# Mutations in a minibinder against a MarR-type helix-turn-helix domain

A tryptophan, set in a helix just after a methionine, a tyrosine and a glycine, was the most distinctive residue of the site studied here. The target was an HTH marR-type domain-containing protein from the Bacteroidota/Chlorobiota group, and the binder was a helical protein of 90 residues. All structures and binding changes were predicted by computer, and none was measured in the laboratory.

Target sequence: MPAMKIEDEIKQTVFRDSHQKAHINVMYTAGWLGQRQAAAFKSFGVTLPQFNILRILRGQHPKPSTVNLLIERMLDKTSNASRIVDKLESKALVTRTVCPSNRRAVDICITDAGLDLLQRMDLVMQEQPIGLHNLTEEEATQLSALLDKIRD

Starting binder sequence: MSLKELVSKFFVNIIEALEAIGDLISGEAYLKIYLIKNKFKNKKLEVDDANTEEEVKYTLKDGLIMLKEAMKEVAEIIAENYEEIVEKLQ

Computed backbone of the complex, before any changes:
């Protein structure tokens, strides 16, 4: 599918300068990528926030995580991490255990089913990368460096 | 109609209203509407994934909080772009 230019996507042909145009394009493209990822994850039976928590838990595995750690590492701080964990537990993708020394502390671990799901998702996304397949390795490296420079 | 279906339709109606507003504006104003719309698209996906009435109610509560803030932002966008909107409605 041919890429539409940012001018067409936001219906604006005149920009104040190239910095404004790039700012708009970064913001639009981040939203665009997120929507495409969400659609792809739906076919695996998870939402984007559910996938993100699973990745965090895999990174900690076999060490358990707490809800506070998940909140700290989530990209979208407005998400209710506890409710997302409830949903993942209902899907048997994580387990939850109350800490005996602190009844408010809960150990959360990814299950073998959760690890298997992530492995299947990784294989599919490696073969059909979402949203960046039109970039060469060199272009993706340059883009990452430029994005890092913005935050410097 | 179940509570889940009602809440899903509620989010669809919000998304469609935002699309209609987006059709009348451009530039950074359009981008703001686009990003707000994406938040509600994500809420719709969340409610569609819900299996219990409790999950549906939580998603609705979050969606109403988002709607309250979105209404403030959308009103500002409409006020700031009033002439463009009126011109396109001719």
């Amino acid at each position: 599918m041919p890429a539409m230019k940012i001018e067409d996507e936001i219906k604006q042909t005149v920009f104040r300068d190239s910095h404004q145009k790039a700012h708009i394009n970064v913001m639009y493209t981040a939203g665009w990528l997120g929507q495409r990822q969400a659609a792809a994850f739906k076919s695996f039976g998870v939402t984007l926030p559910q996938f993100n928590i699973l990745r965090i838990l895999r990174g900690q595995h076999p060490k358990p995580s707490t809800v506070n750690l998940l909140i700290e590492r989530m990209l979208d701080k407005t998400s209710n991490a506890s409710r997302i964990v409830d949903k993942l537990e209902s899907k048997a993708l994580v387990t939850r255990t109350v800490c005996p020394s602190n009844r408010r502390a809960v150990d959360i671990c990814i299950t073998d089913a959760g690890l298997d799901l992530l492995q299947r998702m990784d294989l599919v996304m490696q073969e059909q990368p979402i949203g960046l397949h039109n970039l060469t390795e060199e272009e993706a490296t340059q883009l990452s460096a430029l994005l890092d420079k913005i935050r410097d | 109609m179940s509570l889940k279906e009602l809440v899903s339709k509620f989010f669809v109606n919000i998304i469609e209203a935002l699309e209609a507003i987006g059709d009348l504006i451009s530039g950074e104003a359009y981008l703001k509407i686009y990003l707000i719309k994406n938040k509600f698209k994500n809420k719709k996906l969340e409610v569609d994934d819900a299996n219990t009435e409790e999950e549906v109610k939580y998603t609705l509560k979050d969606g109403l909080i988002m709607l309250k803030e979105a209404m403030k932002e959308v009103a500002e966008i409409i006020a700031e772009n009033y002439e463009e909107i009126v011109e396109k409605l001719q």

Binder helix 2 lay along the target helix bearing Trp32. One end of the interface met target Ile10 and Lys11, and the other met target Arg83, Lys87 and Lys91. Each mutant was built on the working design, the best so far, and compared with it.

## The Lys11 loop and the Trp32 helix

The first mutant was S26G/Y34F. Binder Ser26, in a loop, rested against target Lys11, while Tyr34 in helix 2 lay on target Tyr28 and Gly31 and hydrogen-bonded to the Trp32 backbone. Checked in silico, the pair looked like a downgrade. Gly26 only grazed Ile10 and Lys11, and Phe34 kept the packing but lacked the hydroxyl for the hydrogen bond. Either loss may have contributed.

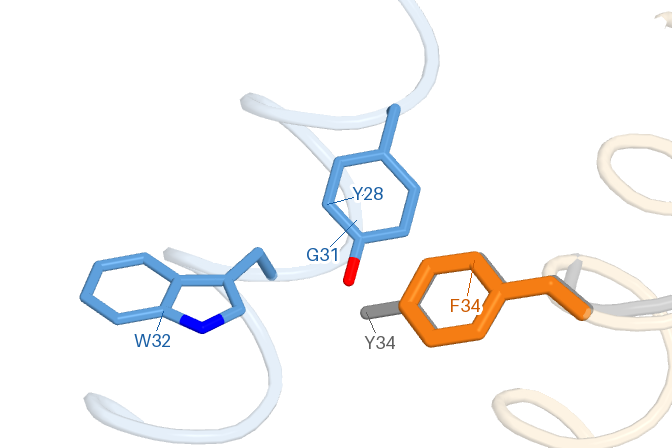
Y34F near target Tyr28, Gly31 and Trp32, with the old side chain gray, the new one orange and target residues blue. Here and below, any dashes link polar atoms that lie close in one sampled model; the description keeps to bonds found in a majority of the models.

Y30L replaced a helix 2 tyrosine that lay against target Ile10 and Lys11. Bearing this substitution, the binder was predicted to bind more strongly, and it became the working design. Leu30 touched the same residues, although binder Gly22 lost its backbone hydrogen bond to Lys11. A compact aliphatic group probably fitted the isoleucine and the lysine's hydrocarbon stem better than a large ring.

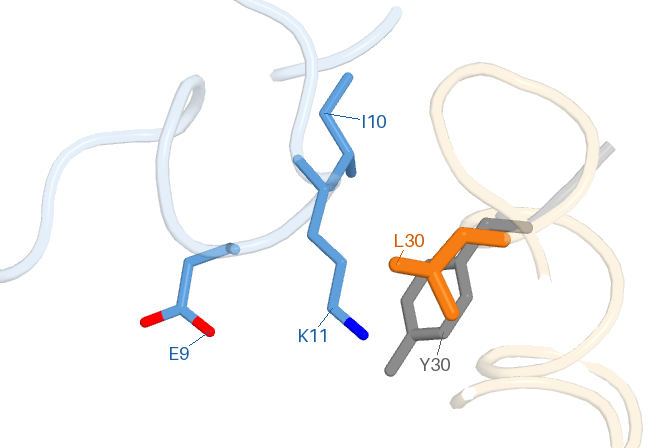
Y30L with target Glu9, Ile10 and Lys11.

L35T/T59S changed binder Leu35 in helix 2, which brushed target Met27 and Gly31, and Thr59 in helix 3, which brushed Arg83. Here the mutations sharply lowered predicted binding. Neither new residue held a lasting contact, and binder Tyr34 exchanged its hydrogen bond to the Trp32 backbone for one to Glu9. The smaller side chains may have weakened the packing that positioned helix 2.

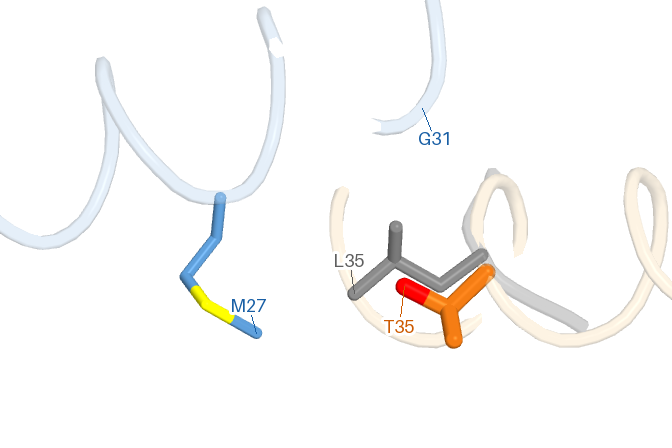
L35T with target Met27 and Gly31.

## Loops at either end of helix 2

N51L removed a loop asparagine that hydrogen-bonded to target Lys87. In the model, this mutant looked like a much worse binder than the working design. Leu51 touched the lysine but could not hydrogen-bond to it, and the Lys87 salt bridge moved from binder Glu55 to Asp49. The charged tip of this lysine apparently needed polar neighbors.

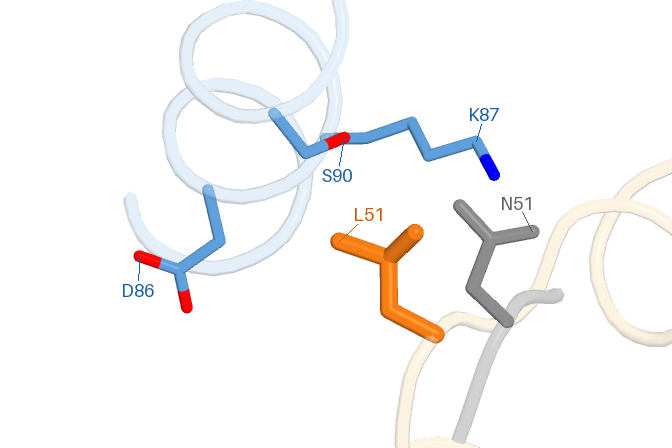
N51L with target Asp86, Lys87 and Ser90.

G22N added a side chain at the end of binder helix 1, where the glycine was scarcely in contact with target Lys11. When modeled, it appeared to leave binding essentially unaffected and was not kept. Asn22 remained just as peripheral, which probably explained the tolerance. Binder Asp23 gained a salt bridge to Lys11 without evident benefit.

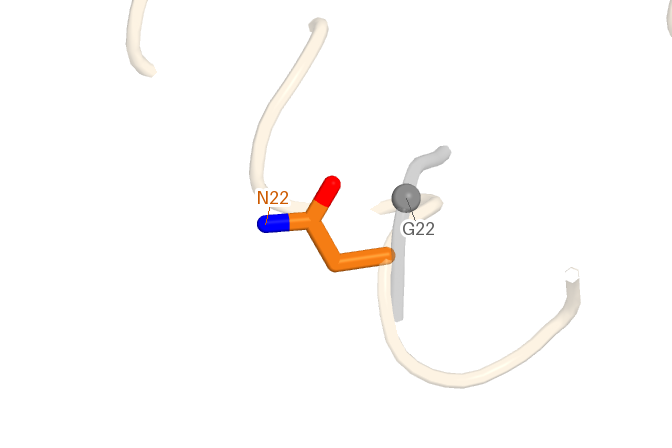
G22N, with no target residue near enough to be drawn.

## Helix 2, from Ile10 to Gln35 of the target

L30Y/N42M restored the tyrosine beside target Ile10 and Lys11 and replaced binder Asn42, which hydrogen-bonded to Gln35. So mutated, the binder was expected to bind far less strongly. No reliable bound arrangement emerged. Since the starting design had docked with Tyr30, the loss of the Asn42 amide plausibly added to the damage, though N42M was not tested alone.

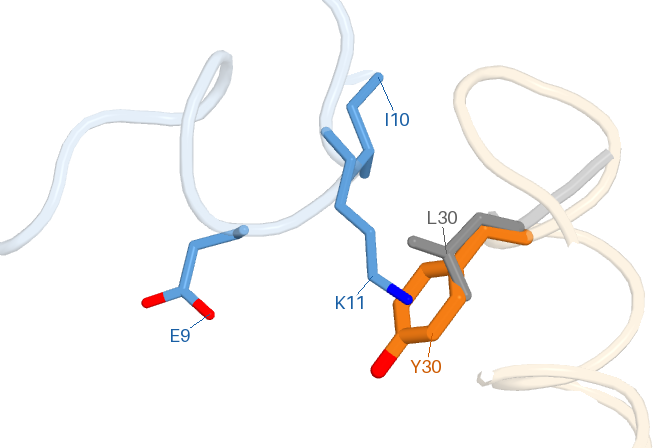
L30Y with target Glu9, Ile10 and Lys11.

L35S/D62K altered the leucine at the edge of target Met27 and Gly31, together with a helix 3 aspartate that had no persistent target contact. In silico, this was a severe downgrade. The binder could not be placed with confidence. Serine may have removed hydrophobic support, and Lys62 may have been repelled by target Arg83, but these effects could not be separated.

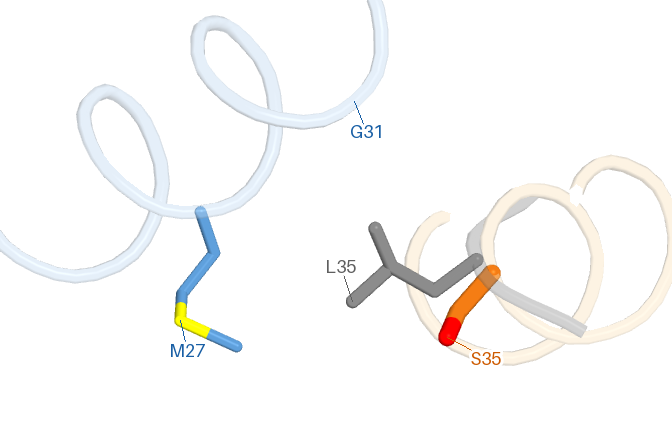
L35S with target Met27 and Gly31.

L30Q put a polar amide in place of the leucine on target Ile10 and Lys11. With this substitution, the binder bound much less strongly in the prediction. Gln30 kept both contacts and added a hydrogen bond to the Ile10 backbone, while binder Asp23 formed a salt bridge to Lys11. The added polar bonds apparently could not make up for leucine's nonpolar fit.

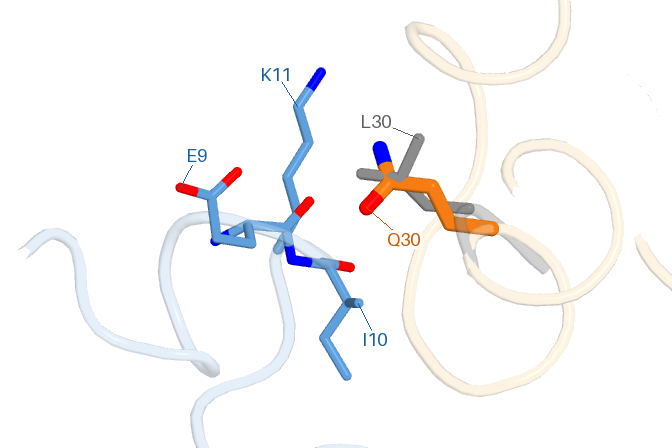
L30Q with target Glu9, Ile10 and Lys11.

K32Q/K41N replaced two helix 2 lysines: Lys32, which made no stable target contact, and Lys41, which leaned on target Gln35. The pair raised predicted binding and was carried forward. Gln32 stayed off the target, Asn41 hydrogen-bonded to Gln35, and binder Glu55 gained packing against Lys87. The amide pairing may have helped, as may the reduced positive charge facing a lysine-rich site.

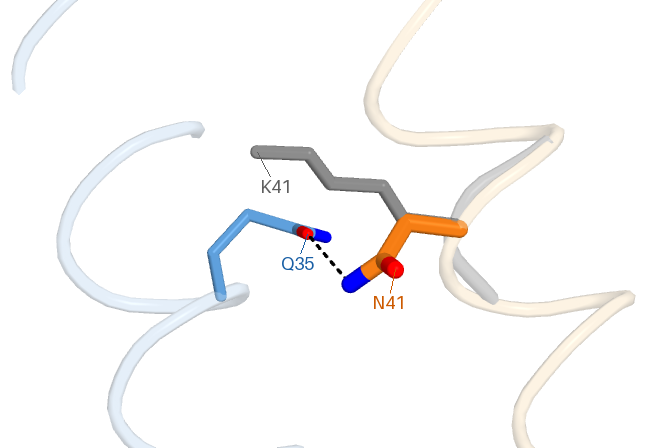
K41N with target Gln35.

N38Q/N41Y changed two binder asparagines that both hydrogen-bonded to target Gln35, Asn38 through a backbone interaction. The computed result was a far worse binder than the working design. Gln38 made only glancing contact, Tyr41 touched Gln35 without a hydrogen bond, and binder Asn42 lost its bond as well. The larger side chains probably disrupted a closely spaced polar network.

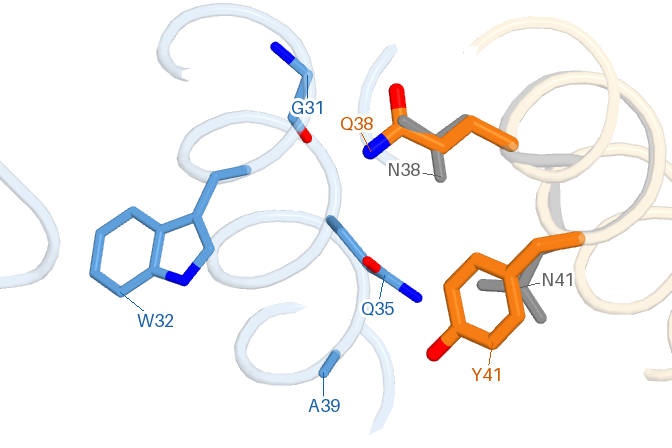
N38Q/N41Y with target Gly31, Trp32, Gln35 and Ala39.

## The flanking loops and the basic patch

S26W introduced a bulky ring at the loop serine resting on target Lys11. Modeling indicated that it greatly impaired binding. No dependable complex was obtained, so its contacts were unknown. The turn probably had too little room for an indole.

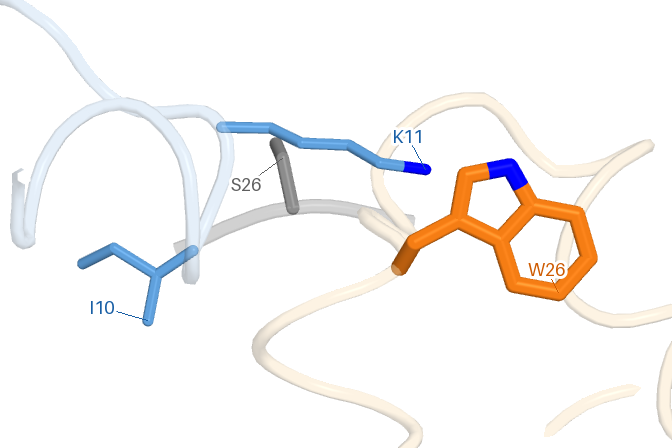
S26W laid onto the earlier design's pose, with target Ile10 and Lys11.

L35I/D49N combined a change beside target Met27 and Gly31 with one at the far end of helix 2. There, binder Asp49 touched target Thr47, hydrogen-bonded to Gln50, made a backbone hydrogen bond with Lys87 and formed a salt bridge with Lys91. With both changes, the binder was predicted to bind far less strongly. Its position on the target became uncertain. Neutral asparagine could not keep the salt bridge, but beta-branched isoleucine may also have disturbed the helix.

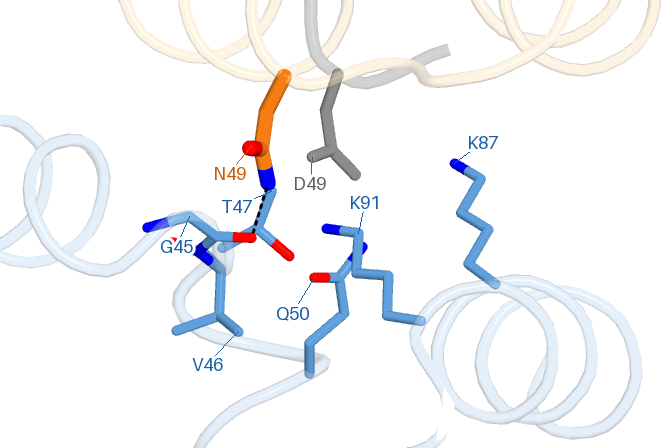
D49N with target Gly45, Val46, Thr47, Gln50, Lys87 and Lys91.

G27S/L30R changed the loop glycine whose backbone hydrogen-bonded to that of target Ile10, and the leucine on Ile10 and Lys11. The computational check showed a downgrade. Ser27 preserved the backbone bond and touched target Gln12. Arg30 hydrogen-bonded to the Glu9 backbone, but both it and binder Lys88 lay close to the like charge of Lys11. Repulsion was a plausible cause, although a cost from Ser27 was not excluded.

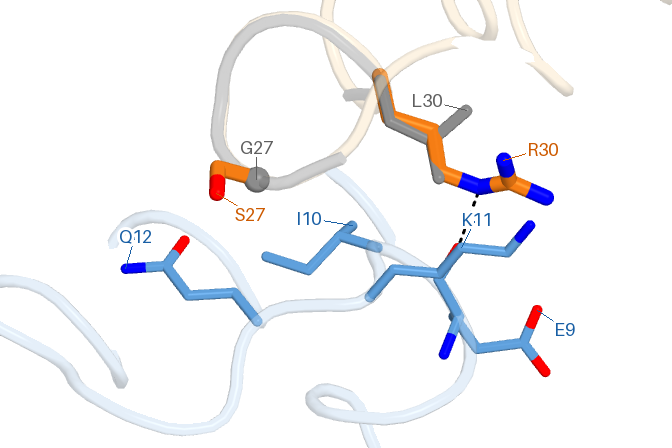
G27S/L30R with target Glu9, Ile10, Lys11 and Gln12.

A50L enlarged a loop alanine that only skimmed target Lys87. Carrying it, the binder was modeled as binding less strongly. Leu50 got no closer grip on the lysine. Some contacts appeared elsewhere, but binder Asp49 lost its packing on Thr47 and Glu55 its packing on Lys87, suggesting that the extra bulk displaced useful neighbors.

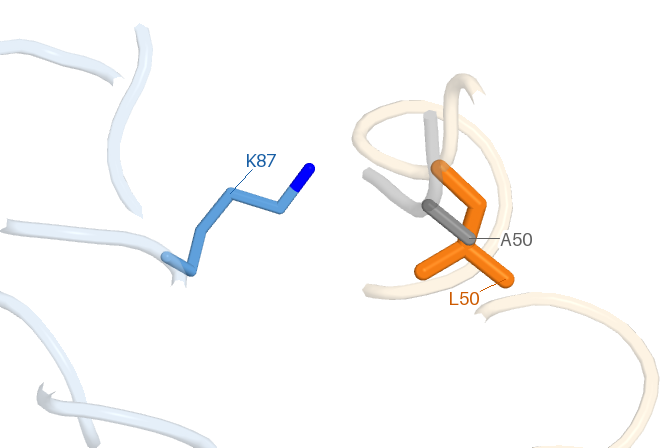
A50L with target Lys87.

E55Y replaced the helix 3 glutamate that lay against target Lys87 and formed a salt bridge with it. This mutation lowered computed binding steeply. The model found no convincing placement for the binder. A large neutral ring was presumably a poor substitute for a carboxylate beside this lysine.

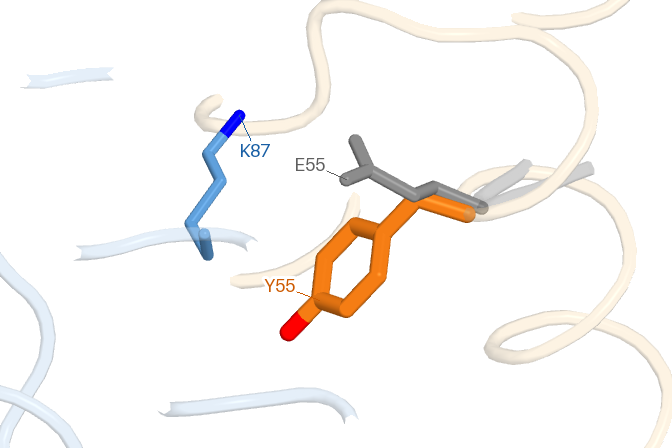
E55Y with target Lys87.

S26W/G27V changed both the serine on target Lys11 and the glycine bonded to the Ile10 backbone. This mutant was predicted to be a much poorer binder than the working design. Again no trustworthy complex formed. Because S26W alone had the same effect, the result said little about valine at position 27.

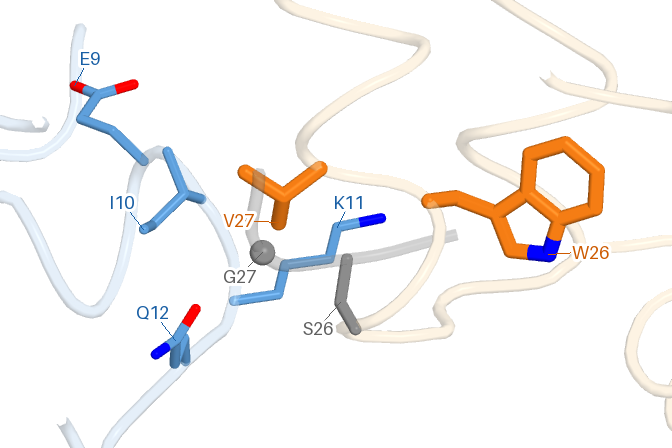
S26W/G27V laid onto the earlier design's pose, with target Glu9, Ile10, Lys11 and Gln12.

## Helix 2 and its margins

I25Q/Y34I replaced a loop isoleucine in faint contact with target Lys11 and the tyrosine spanning Tyr28, Gly31 and the Trp32 backbone. As modeled, the pair left binding about the same and was not adopted. Gln25 remained marginal, and Ile34 touched only Tyr28. Binder Tyr58 gained a hydrogen bond to target Asn80, while Leu45 lost contact with Lys42. Neither the ring nor the hydroxyl at position 34 therefore seemed indispensable, at least alongside Gln25.

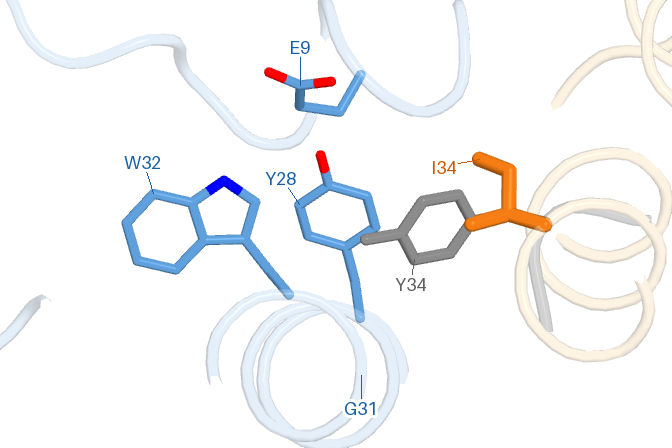
Y34I with target Glu9, Tyr28, Gly31 and Trp32.

K39Q/V47L changed two helix 2 residues, neither of which consistently touched the target. With these mutations, the binder was expected to bind more strongly, and both were retained. Gln39 and Leu47 also stayed clear of the target, so their contacts did not explain the gain. Lower positive charge or leucine's greater helix propensity might have acted indirectly.

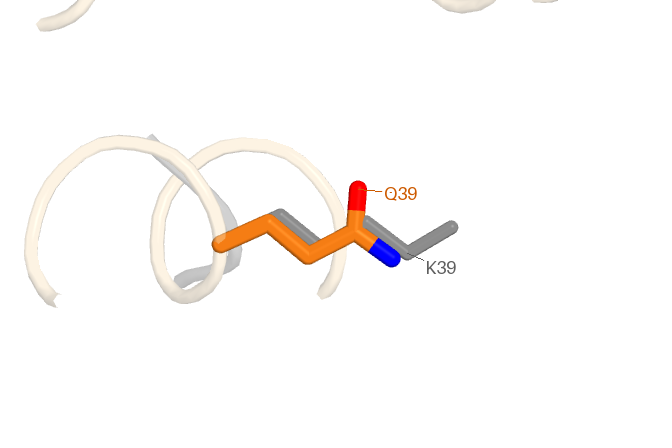
K39Q, with no target residue within drawing distance.

## The resulting complex

The best design carried Y30L/K32Q/K39Q/K41N/V47L. It was predicted to bind far better than the starting design, with a confidently modeled interface.

Final binder sequence: MSLKELVSKFFVNIIEALEAIGDLISGEALLQIYLIKNQFNNKKLELDDANTEEEVKYTLKDGLIMLKEAMKEVAEIIAENYEEIVEKLQ

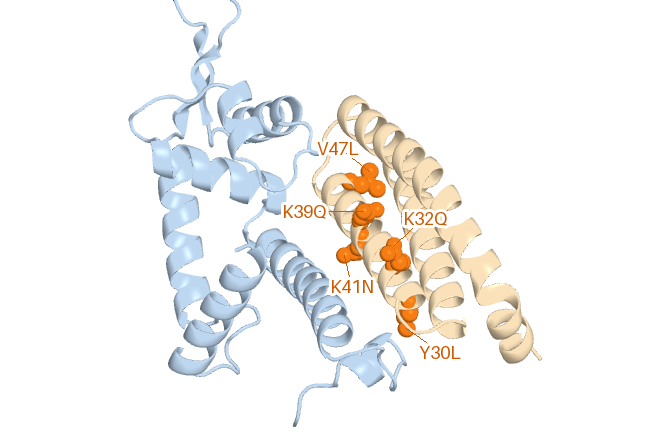
The whole final complex, with the target pale blue, the binder pale orange and side chains that differ from the start as orange spheres.

## What the target wants from a binder

At target Ile10 and Lys11, the predictions favored a compact hydrophobic residue at binder position 30, with leucine ahead of tyrosine and glutamine. The adjacent loop kept a small Ser26 and the backbone hydrogen bond from Gly27. In the center, binder Leu31 covered target Ile24, Met27 and Tyr28, although it was never varied. Tyr34 lay alongside and appeared replaceable in one combination, whereas every mutant that replaced Leu35, always with a second change, fared badly.

Around target Gln35, the predictions favored short amides at binder positions 38, 41 and 42. The basic patch was best met with acids: in the final model, binder Asp48 paired with target Lys42, Asp49 with Lys91, Glu55 with Lys87 and Asp62 with Arg83. A polar residue was also preferred at position 51.

The predictions argued against bulk at binder positions 26 and 50, a hydrophobic residue at 51, and loss of the acid at 55. With less certainty, since the evidence came from paired mutations, they also disfavored neutralizing Asp49, enlarging the asparagines around target Gln35, and adding positive charge near the target's lysines and arginine.